# Designing an antibody Fv against ZapA

A tyrosine at the end of a helix, flanked by a lysine and several glutamates, marks this site on the cell division protein ZapA from Thermosipho.

Target sequence: MIKKRFNINGRNYIVESDSDEKILDYIEKRIKELNEKYEELSSTDERFLVMLCELIEREYYLTEKINEILKRLNDLEERSLEDRSI

Starting Fv: VH: EVQLLESGGGLEQPGGSLRLSCVVSGFDFSLSSMNWVRQAPGKGLEWVAIIGPTISYTYHADSVKGRFTISRDDSKNTLFLQMNNLRAEDTAVYYCTTGRFGPGYDHFEFWGQGTLVTVSS VL: DIVMTQSPLSLPVSPGEPASISCRSTQSLEKVDGNKLDWYLQKPGQSPQLLIYLASNRASGVPDRFSGSGSGTYFTLKISRVEAEDFGVYYCVQHKLLRHTFGQGTKLEIK

Predicted starting complex, target first:
Amino acid sequence: MIKKRFNINGRNYIVESDSDEKILDYIEKRIKELNEKYEELSSTDERFLVMLCELIEREYYLTEKINEILKRLNDLEERSLEDRSI
Amino acid sequence: EVQLLESGGGLEQPGGSLRLSCVVSGFDFSLSSMNWVRQAPGKGLEWVAIIGPTISYTYHADSVKGRFTISRDDSKNTLFLQMNNLRAEDTAVYYCTTGRFGPGYDHFEFWGQGTLVTVSS
Amino acid sequence: DIVMTQSPLSLPVSPGEPASISCRSTQSLEKVDGNKLDWYLQKPGQSPQLLIYLASNRASGVPDRFSGSGSGTYFTLKISRVEAEDFGVYYCVQHKLLRHTFGQGTKLEIK
């Protein structure tokens, strides 16, 4: 059981998890970095929403890049199968 | 190809207003932060304001806070800067700028040609 | 505010010679995904152009004679052999915070 303490806009949050410590350390660092980036947003609700939106926007962008790669790989596989047809 | 085209600059008196526009083409900027950066004649670059993508949070430099308002219209790929209560020290070339390295990378990859704002009595 | 200080402010160089420009920040710019420092060149009469992002990565189309290095609070831009097209004003910019800040600029000029 691992405990992590997060301070966001002056509020402390404690999270307990059985997850891998490397993952929890990464989450801790990312949350601290986002909180620092958006420190000028004084409303706690606004700051959380903006931080969440940045993460979801990044997820969307990465998903679109992955789908592009998968499409290119599928096209290459289909072309290879067509070349074997005689 | 990516293009940013600023417009709306001109000569104005102190206390006057101008609205700058920047039309972006060849790039879907809906997931990118947009920025205004200015350069007074013979001086260095000064960041003016940022507007975020989805939630459109805004932040302005202290020198323009309360007088300038950044905004965006994603349906038209257009960035705006409303400039009120202009001062002589606002005289500068104003650039719009953005990037496409993905969310969370707030760097100035693409720049417009700039539009000149002159404030003199 | 994170203050960015460039040195030198003026750098006379003959074509074919190397050049080195430094940038110092009042806070560490290091994050898990890199150092939040970029380098820009503004040639005479032109808009700024991105040269180096995240301290050390060359932007698309930037020749390999340009290299960036450093981490934390101290960063260097090097040009291995200055060419005629390299003259202009160089800026570093931090984007660790939402508020971006530029260095004062370094004018690379013909000796």

Every structure here is modelled, and every verdict on binding is a prediction drawn from those models, not a measurement. Binder residues carry VH or VL, the rest are ZapA's, and numbering is sequential along each chain. Each variant is made from the incumbent, the best design so far, and compared with it.

1. What does leucine do in place of VL Lys96, which forms a salt bridge with Glu36? Prediction: computed binding goes down, and no reliable pose emerges. Leaving Glu36 without a positive partner is the likely cost.

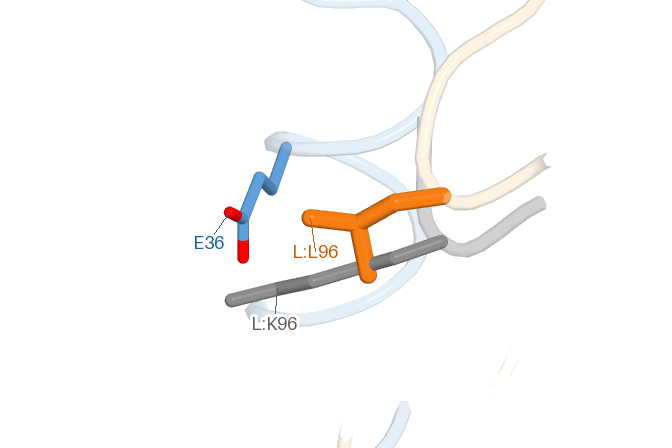
Leucine in place of VL Lys96 near Glu36, with the old side chain gray, the new one orange and the target blue. Throughout, dashed lines are the polar contacts of just the one model drawn; a bond that most other predictions lack is treated as absent in the text.

2. VH Ile55 rests against Leu49 and Cys53, while VL Leu98 touches Tyr38 and shares a backbone hydrogen bond with Lys37. What if they become glutamate and glycine, respectively? Prediction: computed binding drops sharply, with no dependable pose. Both mutations remove hydrophobic surface, so either could be responsible.

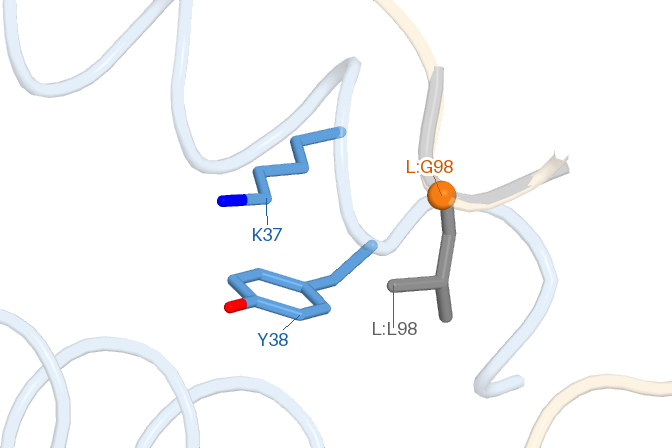
Glycine in place of VL Leu98, beside Lys37 and Tyr38.

3. What about methionine in place of VH Leu31, which contacts Glu57 and Tyr60, with asparagine in place of VL Lys96, the partner of Glu36? Prediction: computed binding is about the same, so the incumbent stays. The methionine finds no lasting contact, and the asparagine only grazes Lys37. VL Lys31 takes over the bridge to Glu36, which may compensate.

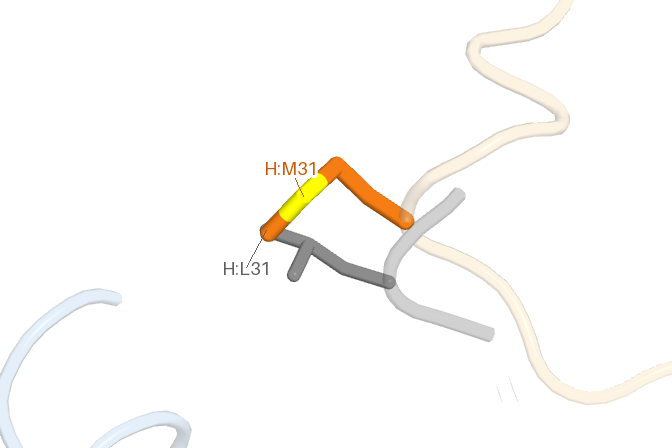
Methionine in place of VH Leu31, with the old binder laid onto the new pose.

4. VH Tyr57 lies against Tyr38 and Val50. How does leucine fare in its place? Prediction: the variant underperforms in silico, and its pose is uncertain. A smaller, branched side chain may not fill the space the ring occupies.

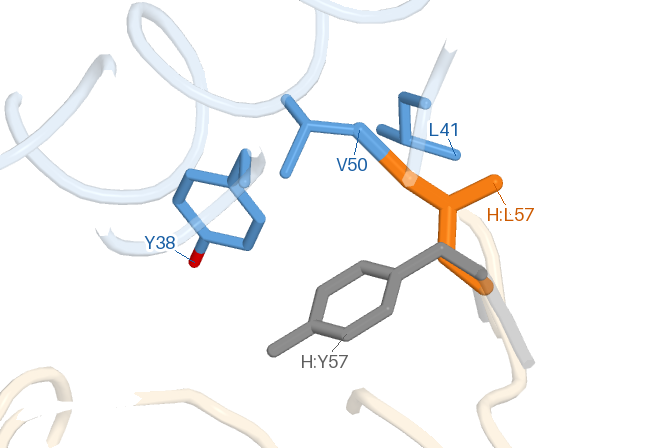
Leucine in place of VH Tyr57, with Tyr38, Leu41 and Val50.

5. What follows from aspartate in place of VH Tyr59, which hydrogen-bonds to Glu40, and tyrosine in place of VH Gly104, which skims Lys37 and Glu54? Prediction: the pair is predicted to weaken binding, and no clear pose results. Repulsion from Glu40 and crowding by the new ring are both plausible.

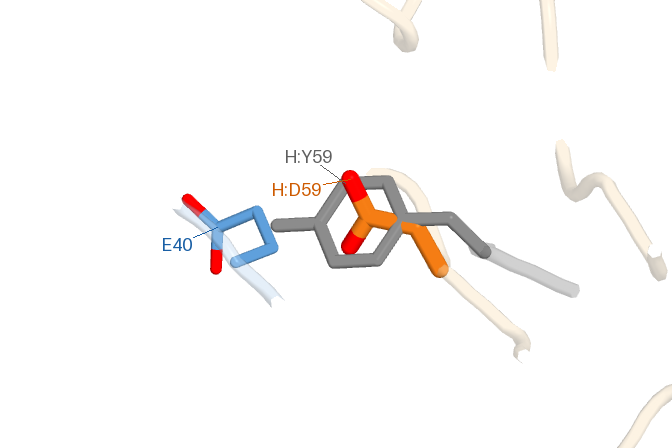
Aspartate in place of VH Tyr59, near Glu40.

6. VH Pro53 touches Glu57, and VL Val32 touches Lys29 and Glu33. What if they become asparagine and leucine, respectively? Prediction: computed binding holds level, and neither is kept. The asparagine hydrogen-bonds to Glu57 and the leucine also reaches Tyr26 and Arg30, but VH Leu31 leaves Tyr60, perhaps offsetting the gains.

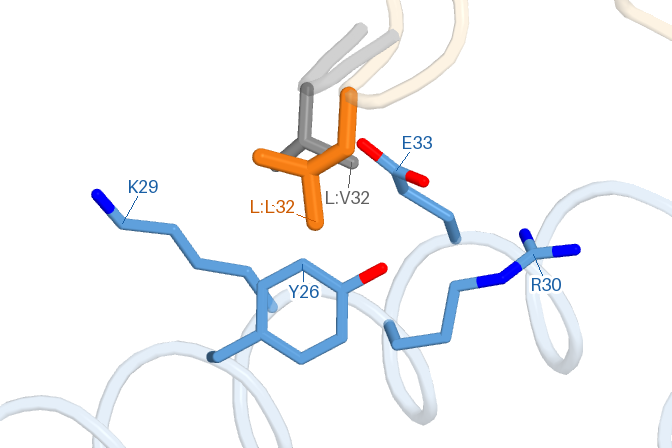
Leucine in place of VL Val32, with Tyr26, Lys29, Arg30 and Glu33.

7. VH Gly52 makes no stable contact with ZapA. What does arginine do in its place? Prediction: computed binding goes up, and this variant becomes the incumbent. The arginine forms a salt bridge with Glu57, hydrogen-bonds to Tyr38 and lies against Tyr38 and Val50. Its long stem and charged tip probably suit a spot where hydrophobic surface adjoins an acid.

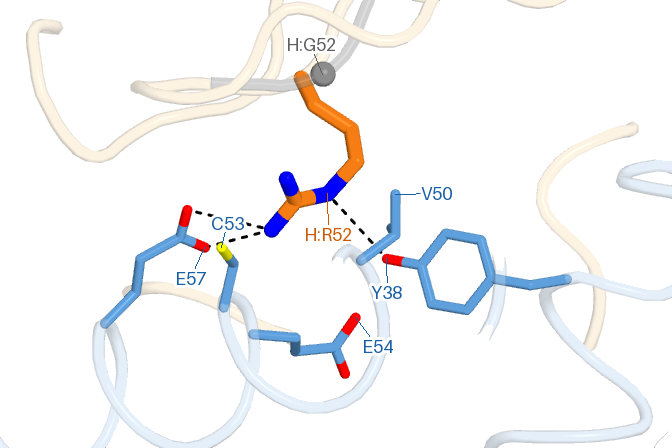
Arginine in place of VH Gly52, among Tyr38, Val50, Cys53, Glu54 and Glu57.

8. How about lysine in place of VL Leu97, which only brushes Glu36, Lys37 and Glu39? Prediction: modelled affinity hardly moves, so the leucine stays. The lysine forms a salt bridge with Glu39, but at the interface rim, competing water may make that worth little.

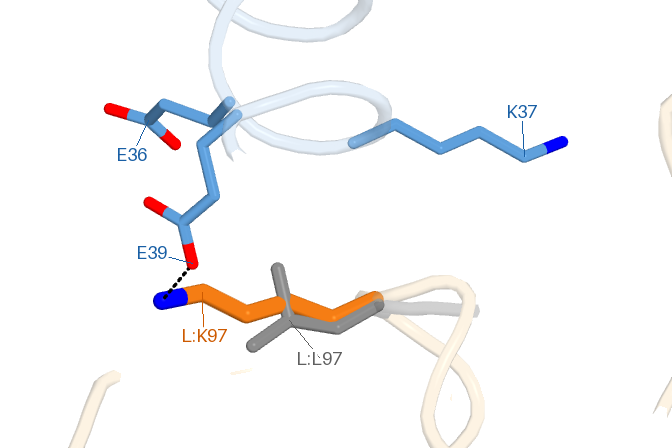
Lysine in place of VL Leu97, near Glu36, Lys37 and Glu39.

9. What happens with serine in place of VH Thr54, which hydrogen-bonds to Glu57, and isoleucine in place of VL Leu98, which lies against Lys37 and Tyr38? Prediction: the variant outperforms in silico, and both mutations are carried forward. Those contacts persist, while the backbone bond to Lys37 and the VL Arg99 salt bridge with Glu40, both present at the start, return. The VL loop may sit better, though neither mutation can be credited alone.

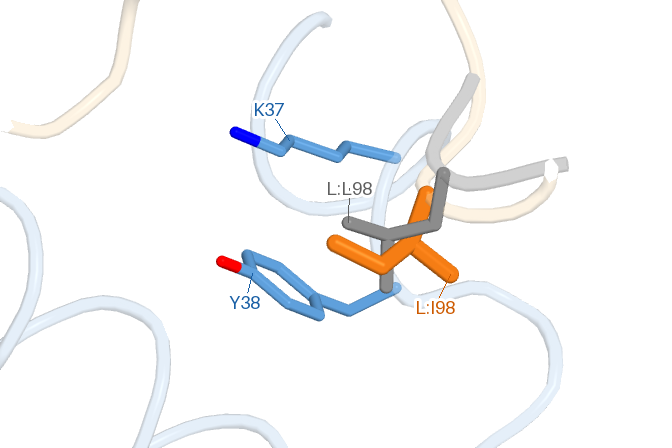
Isoleucine in place of VL Leu98, beside Lys37 and Tyr38.

10. VH Tyr59 contacts Tyr38 and Glu40, and VH Pro103 nestles against Glu57, Arg58 and Tyr61. What if they become phenylalanine and leucine, respectively? Prediction: computed binding is essentially unchanged, and the incumbent stands. The phenylalanine adds Leu41, while the leucine trades the proline's partners for Leu62. A gain and a loss may cancel.

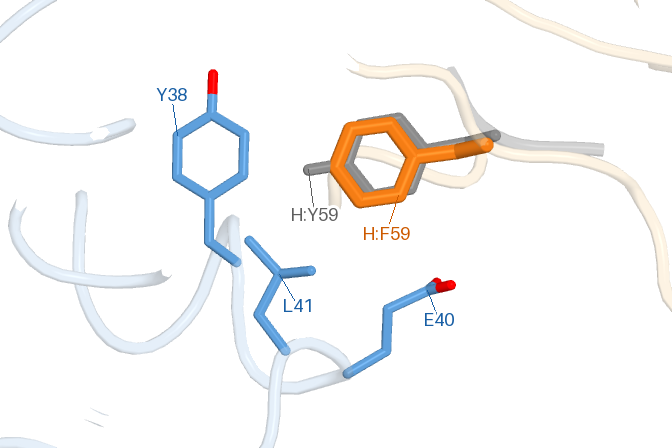
Phenylalanine in place of VH Tyr59, with Tyr38, Glu40 and Leu41.

11. What of phenylalanine in place of VH Ser54, hydrogen-bonded to Glu57, plus arginine in place of VH Tyr57, now against Leu41 and Glu46? Prediction: modelled affinity falls steeply, with no trustworthy pose. Phenylalanine cannot supply the hydrogen bond, and arginine brings charge toward Leu41; either might explain it.

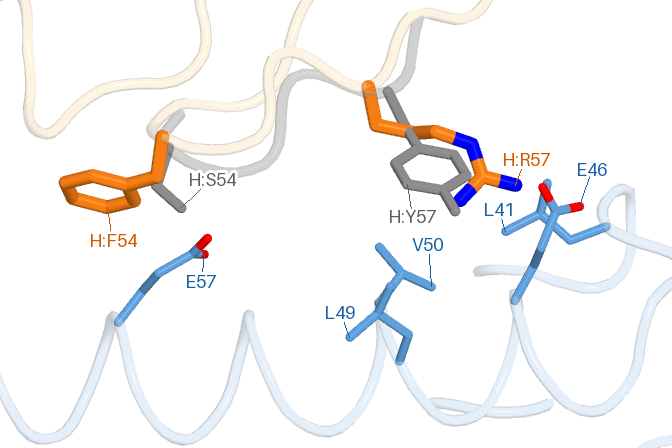
Phenylalanine in place of VH Ser54 and arginine in place of VH Tyr57, laid onto the earlier pose near Leu41, Glu46 and Glu57.

12. What comes of lysine in place of VH Pro103, against Glu57, Arg58 and Tyr61, with phenylalanine in place of VL Leu97, loosely beside Glu36, Lys37 and Glu39? Prediction: the pair is predicted to weaken binding greatly. The phenylalanine meets Glu36 and Glu39, but the lysine holds on to nothing. Lost proline packing and positive charge near Arg58 are suspects, though the phenylalanine may contribute.

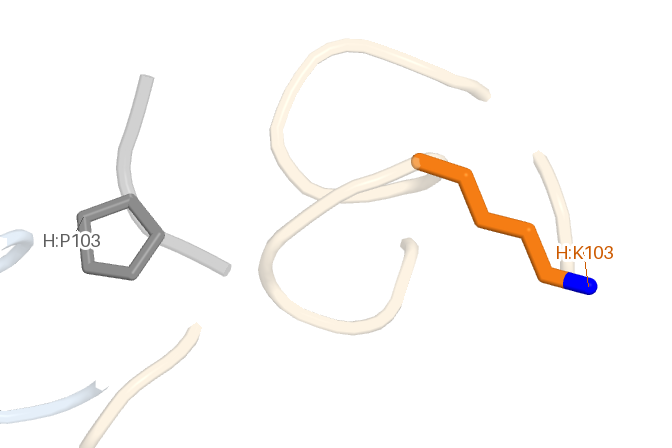
Lysine in place of VH Pro103, with the old binder laid onto the new pose.

13. VH Arg52 engages Tyr38, Val50 and Glu57, while VH Gly102 grazes Arg58 and Tyr61. What if they become glutamate and serine, respectively? Prediction: computed binding goes far down, and the pose is unresolved. An acid facing Glu57 probably turns attraction into repulsion, although the serine's share is unknown.

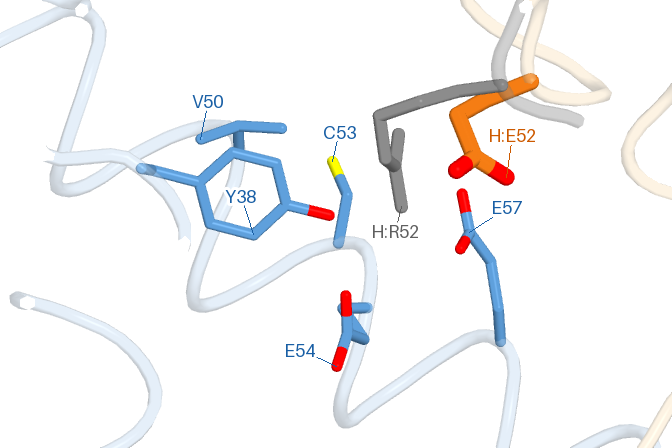
Glutamate in place of VH Arg52, laid onto the earlier pose near Tyr38, Val50 and Glu57.

14. How does proline fare in place of VH Gly102, at the fringe of Arg58 and Tyr61, with aspartate in place of VL Leu97, at the fringe of Glu36, Lys37 and Glu39? Prediction: modelled affinity decreases. The proline touches Tyr61, the aspartate finds no partner, and VL Lys96 loses its bridge to Glu36. An acid among glutamates, or a stiffened VH loop, could be the cause.

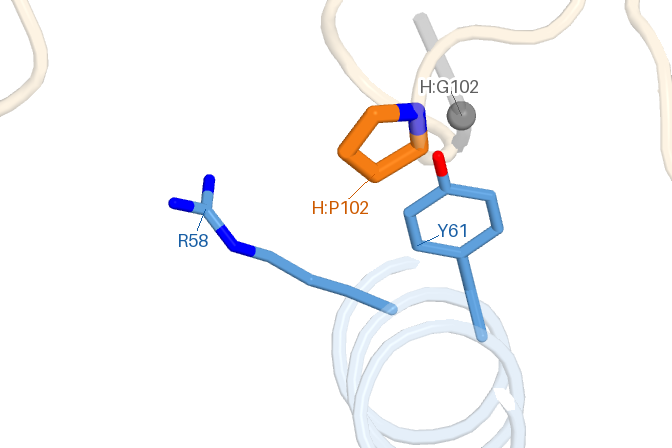
Proline in place of VH Gly102, near Arg58 and Tyr61.

15. What about phenylalanine in place of VH Tyr59, against Tyr38 and Glu40, with serine in place of VL Lys31, against Glu33? Prediction: modelled affinity rises, and both mutations join the incumbent. The phenylalanine again adds Leu41, the serine scarcely reaches Glu33, and VL Asp33 gains a salt bridge with Arg30. Hydrophobic packing and a resettled VL loop may both help.

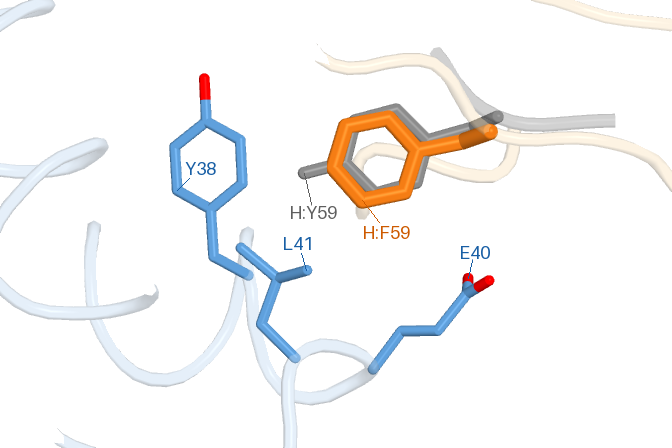
Phenylalanine in place of VH Tyr59, beside Tyr38, Glu40 and Leu41.

16. VH Gly102 now skims only Tyr61, and VL Leu97 still brushes Glu36, Lys37 and Glu39. What if they become isoleucine and lysine, respectively? Prediction: the variant roughly ties in silico and is set aside. The isoleucine meets Arg58 and Tyr61, and the lysine pairs with Glu39; these added contacts do not explain the tie.

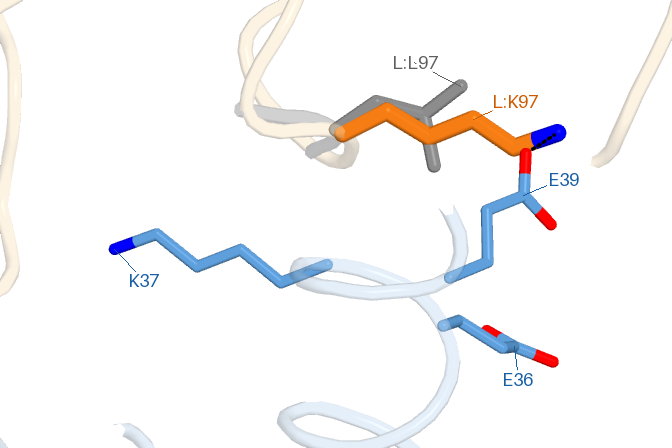
Lysine in place of VL Leu97, with Glu36, Lys37 and Glu39.

17. What does isoleucine do in place of VH Gly102, just touching Tyr61, alongside leucine in place of VL Val32, against Tyr26, Lys29 and Arg30? Prediction: computed binding stays about level, and neither is adopted. The isoleucine has no settled contact and the leucine keeps the valine's partners, so the extra bulk seems to add little.

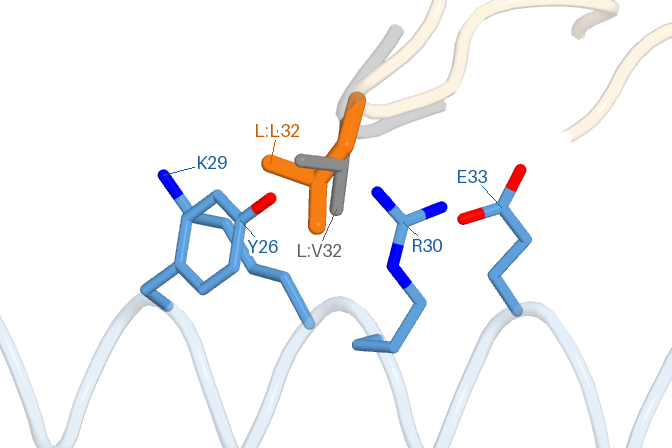
Leucine in place of VL Val32, near Tyr26, Lys29, Arg30 and Glu33.

18. In this incumbent, what does lysine alone do in place of VL Leu97, which lightly touches Glu36, Lys37 and Glu39? Prediction: modelled affinity is much the same, and the leucine remains. The Glu39 bridge forms again, apparently to little effect, while VL Lys36 comes near the like-charged Arg58.

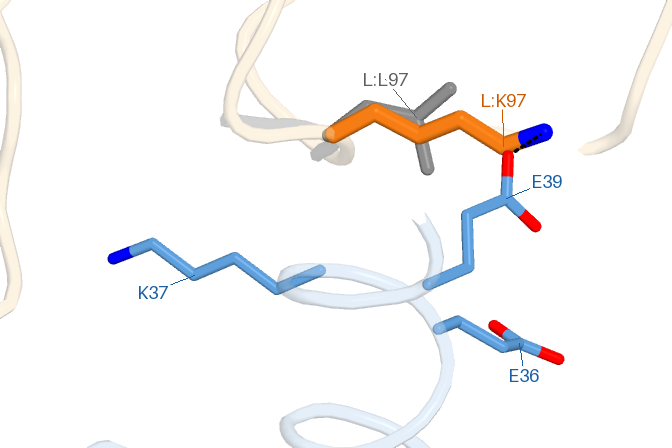
Lysine in place of VL Leu97, beside Glu36, Lys37 and Glu39.

The best design is variant 15, carrying VH Arg52, VH Ser54, VH Phe59, VL Ser31 and VL Ile98. Its predicted binding is far stronger than the starting design's, and its interface is modelled with moderate confidence.

Final Fv: VH: EVQLLESGGGLEQPGGSLRLSCVVSGFDFSLSSMNWVRQAPGKGLEWVAIIRPSISYTFHADSVKGRFTISRDDSKNTLFLQMNNLRAEDTAVYYCTTGRFGPGYDHFEFWGQGTLVTVSS VL: DIVMTQSPLSLPVSPGEPASISCRSTQSLESVDGNKLDWYLQKPGQSPQLLIYLASNRASGVPDRFSGSGSGTYFTLKISRVEAEDFGVYYCVQHKLIRHTFGQGTKLEIK

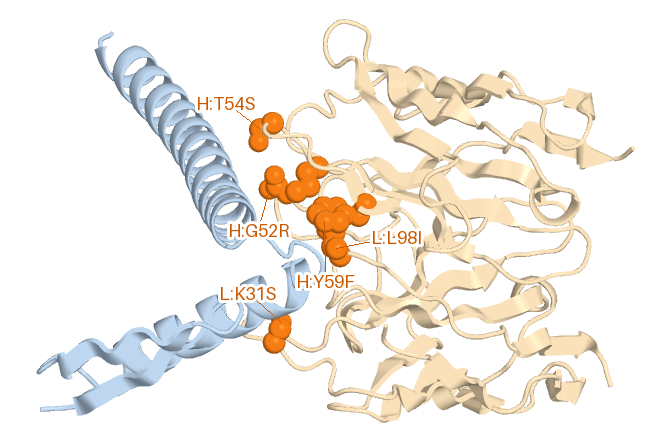
The final complex, with ZapA pale blue, the binder pale orange and side chains that differ from the start as orange spheres.

What, then, does ZapA want from a binder? The predictions favor VH Arg52 reaching Tyr38, Val50 and Glu57, the only gain traced to a single mutation. Around it they favor a small hydrogen-bonding residue, VH Ser54, for Glu57; the aromatic rings of VH Tyr57 and VH Phe59 beside Leu41; and a branched hydrophobic residue, VL Ile98, against Lys37 and Tyr38. Compact VH Pro103 covers Glu57, Arg58 and Tyr61. Complementary charges surround this core: VL Lys96 with Glu36, VL Arg99 with Glu40, VH Asp106 with Lys37 and VL Asp33 with Arg30.

The predictions disfavor leaving Glu36 unpaired or removing the ring of VH Tyr57. Less certainly, since these mutations come in pairs, they argue against new acids near ZapA's glutamates, bulk in place of VH Ser54, lysine in place of VH Pro103 and stripping hydrophobic side chains from the core. Extra contacts at the rim, such as a salt bridge to Glu39, bring no clear predicted gain.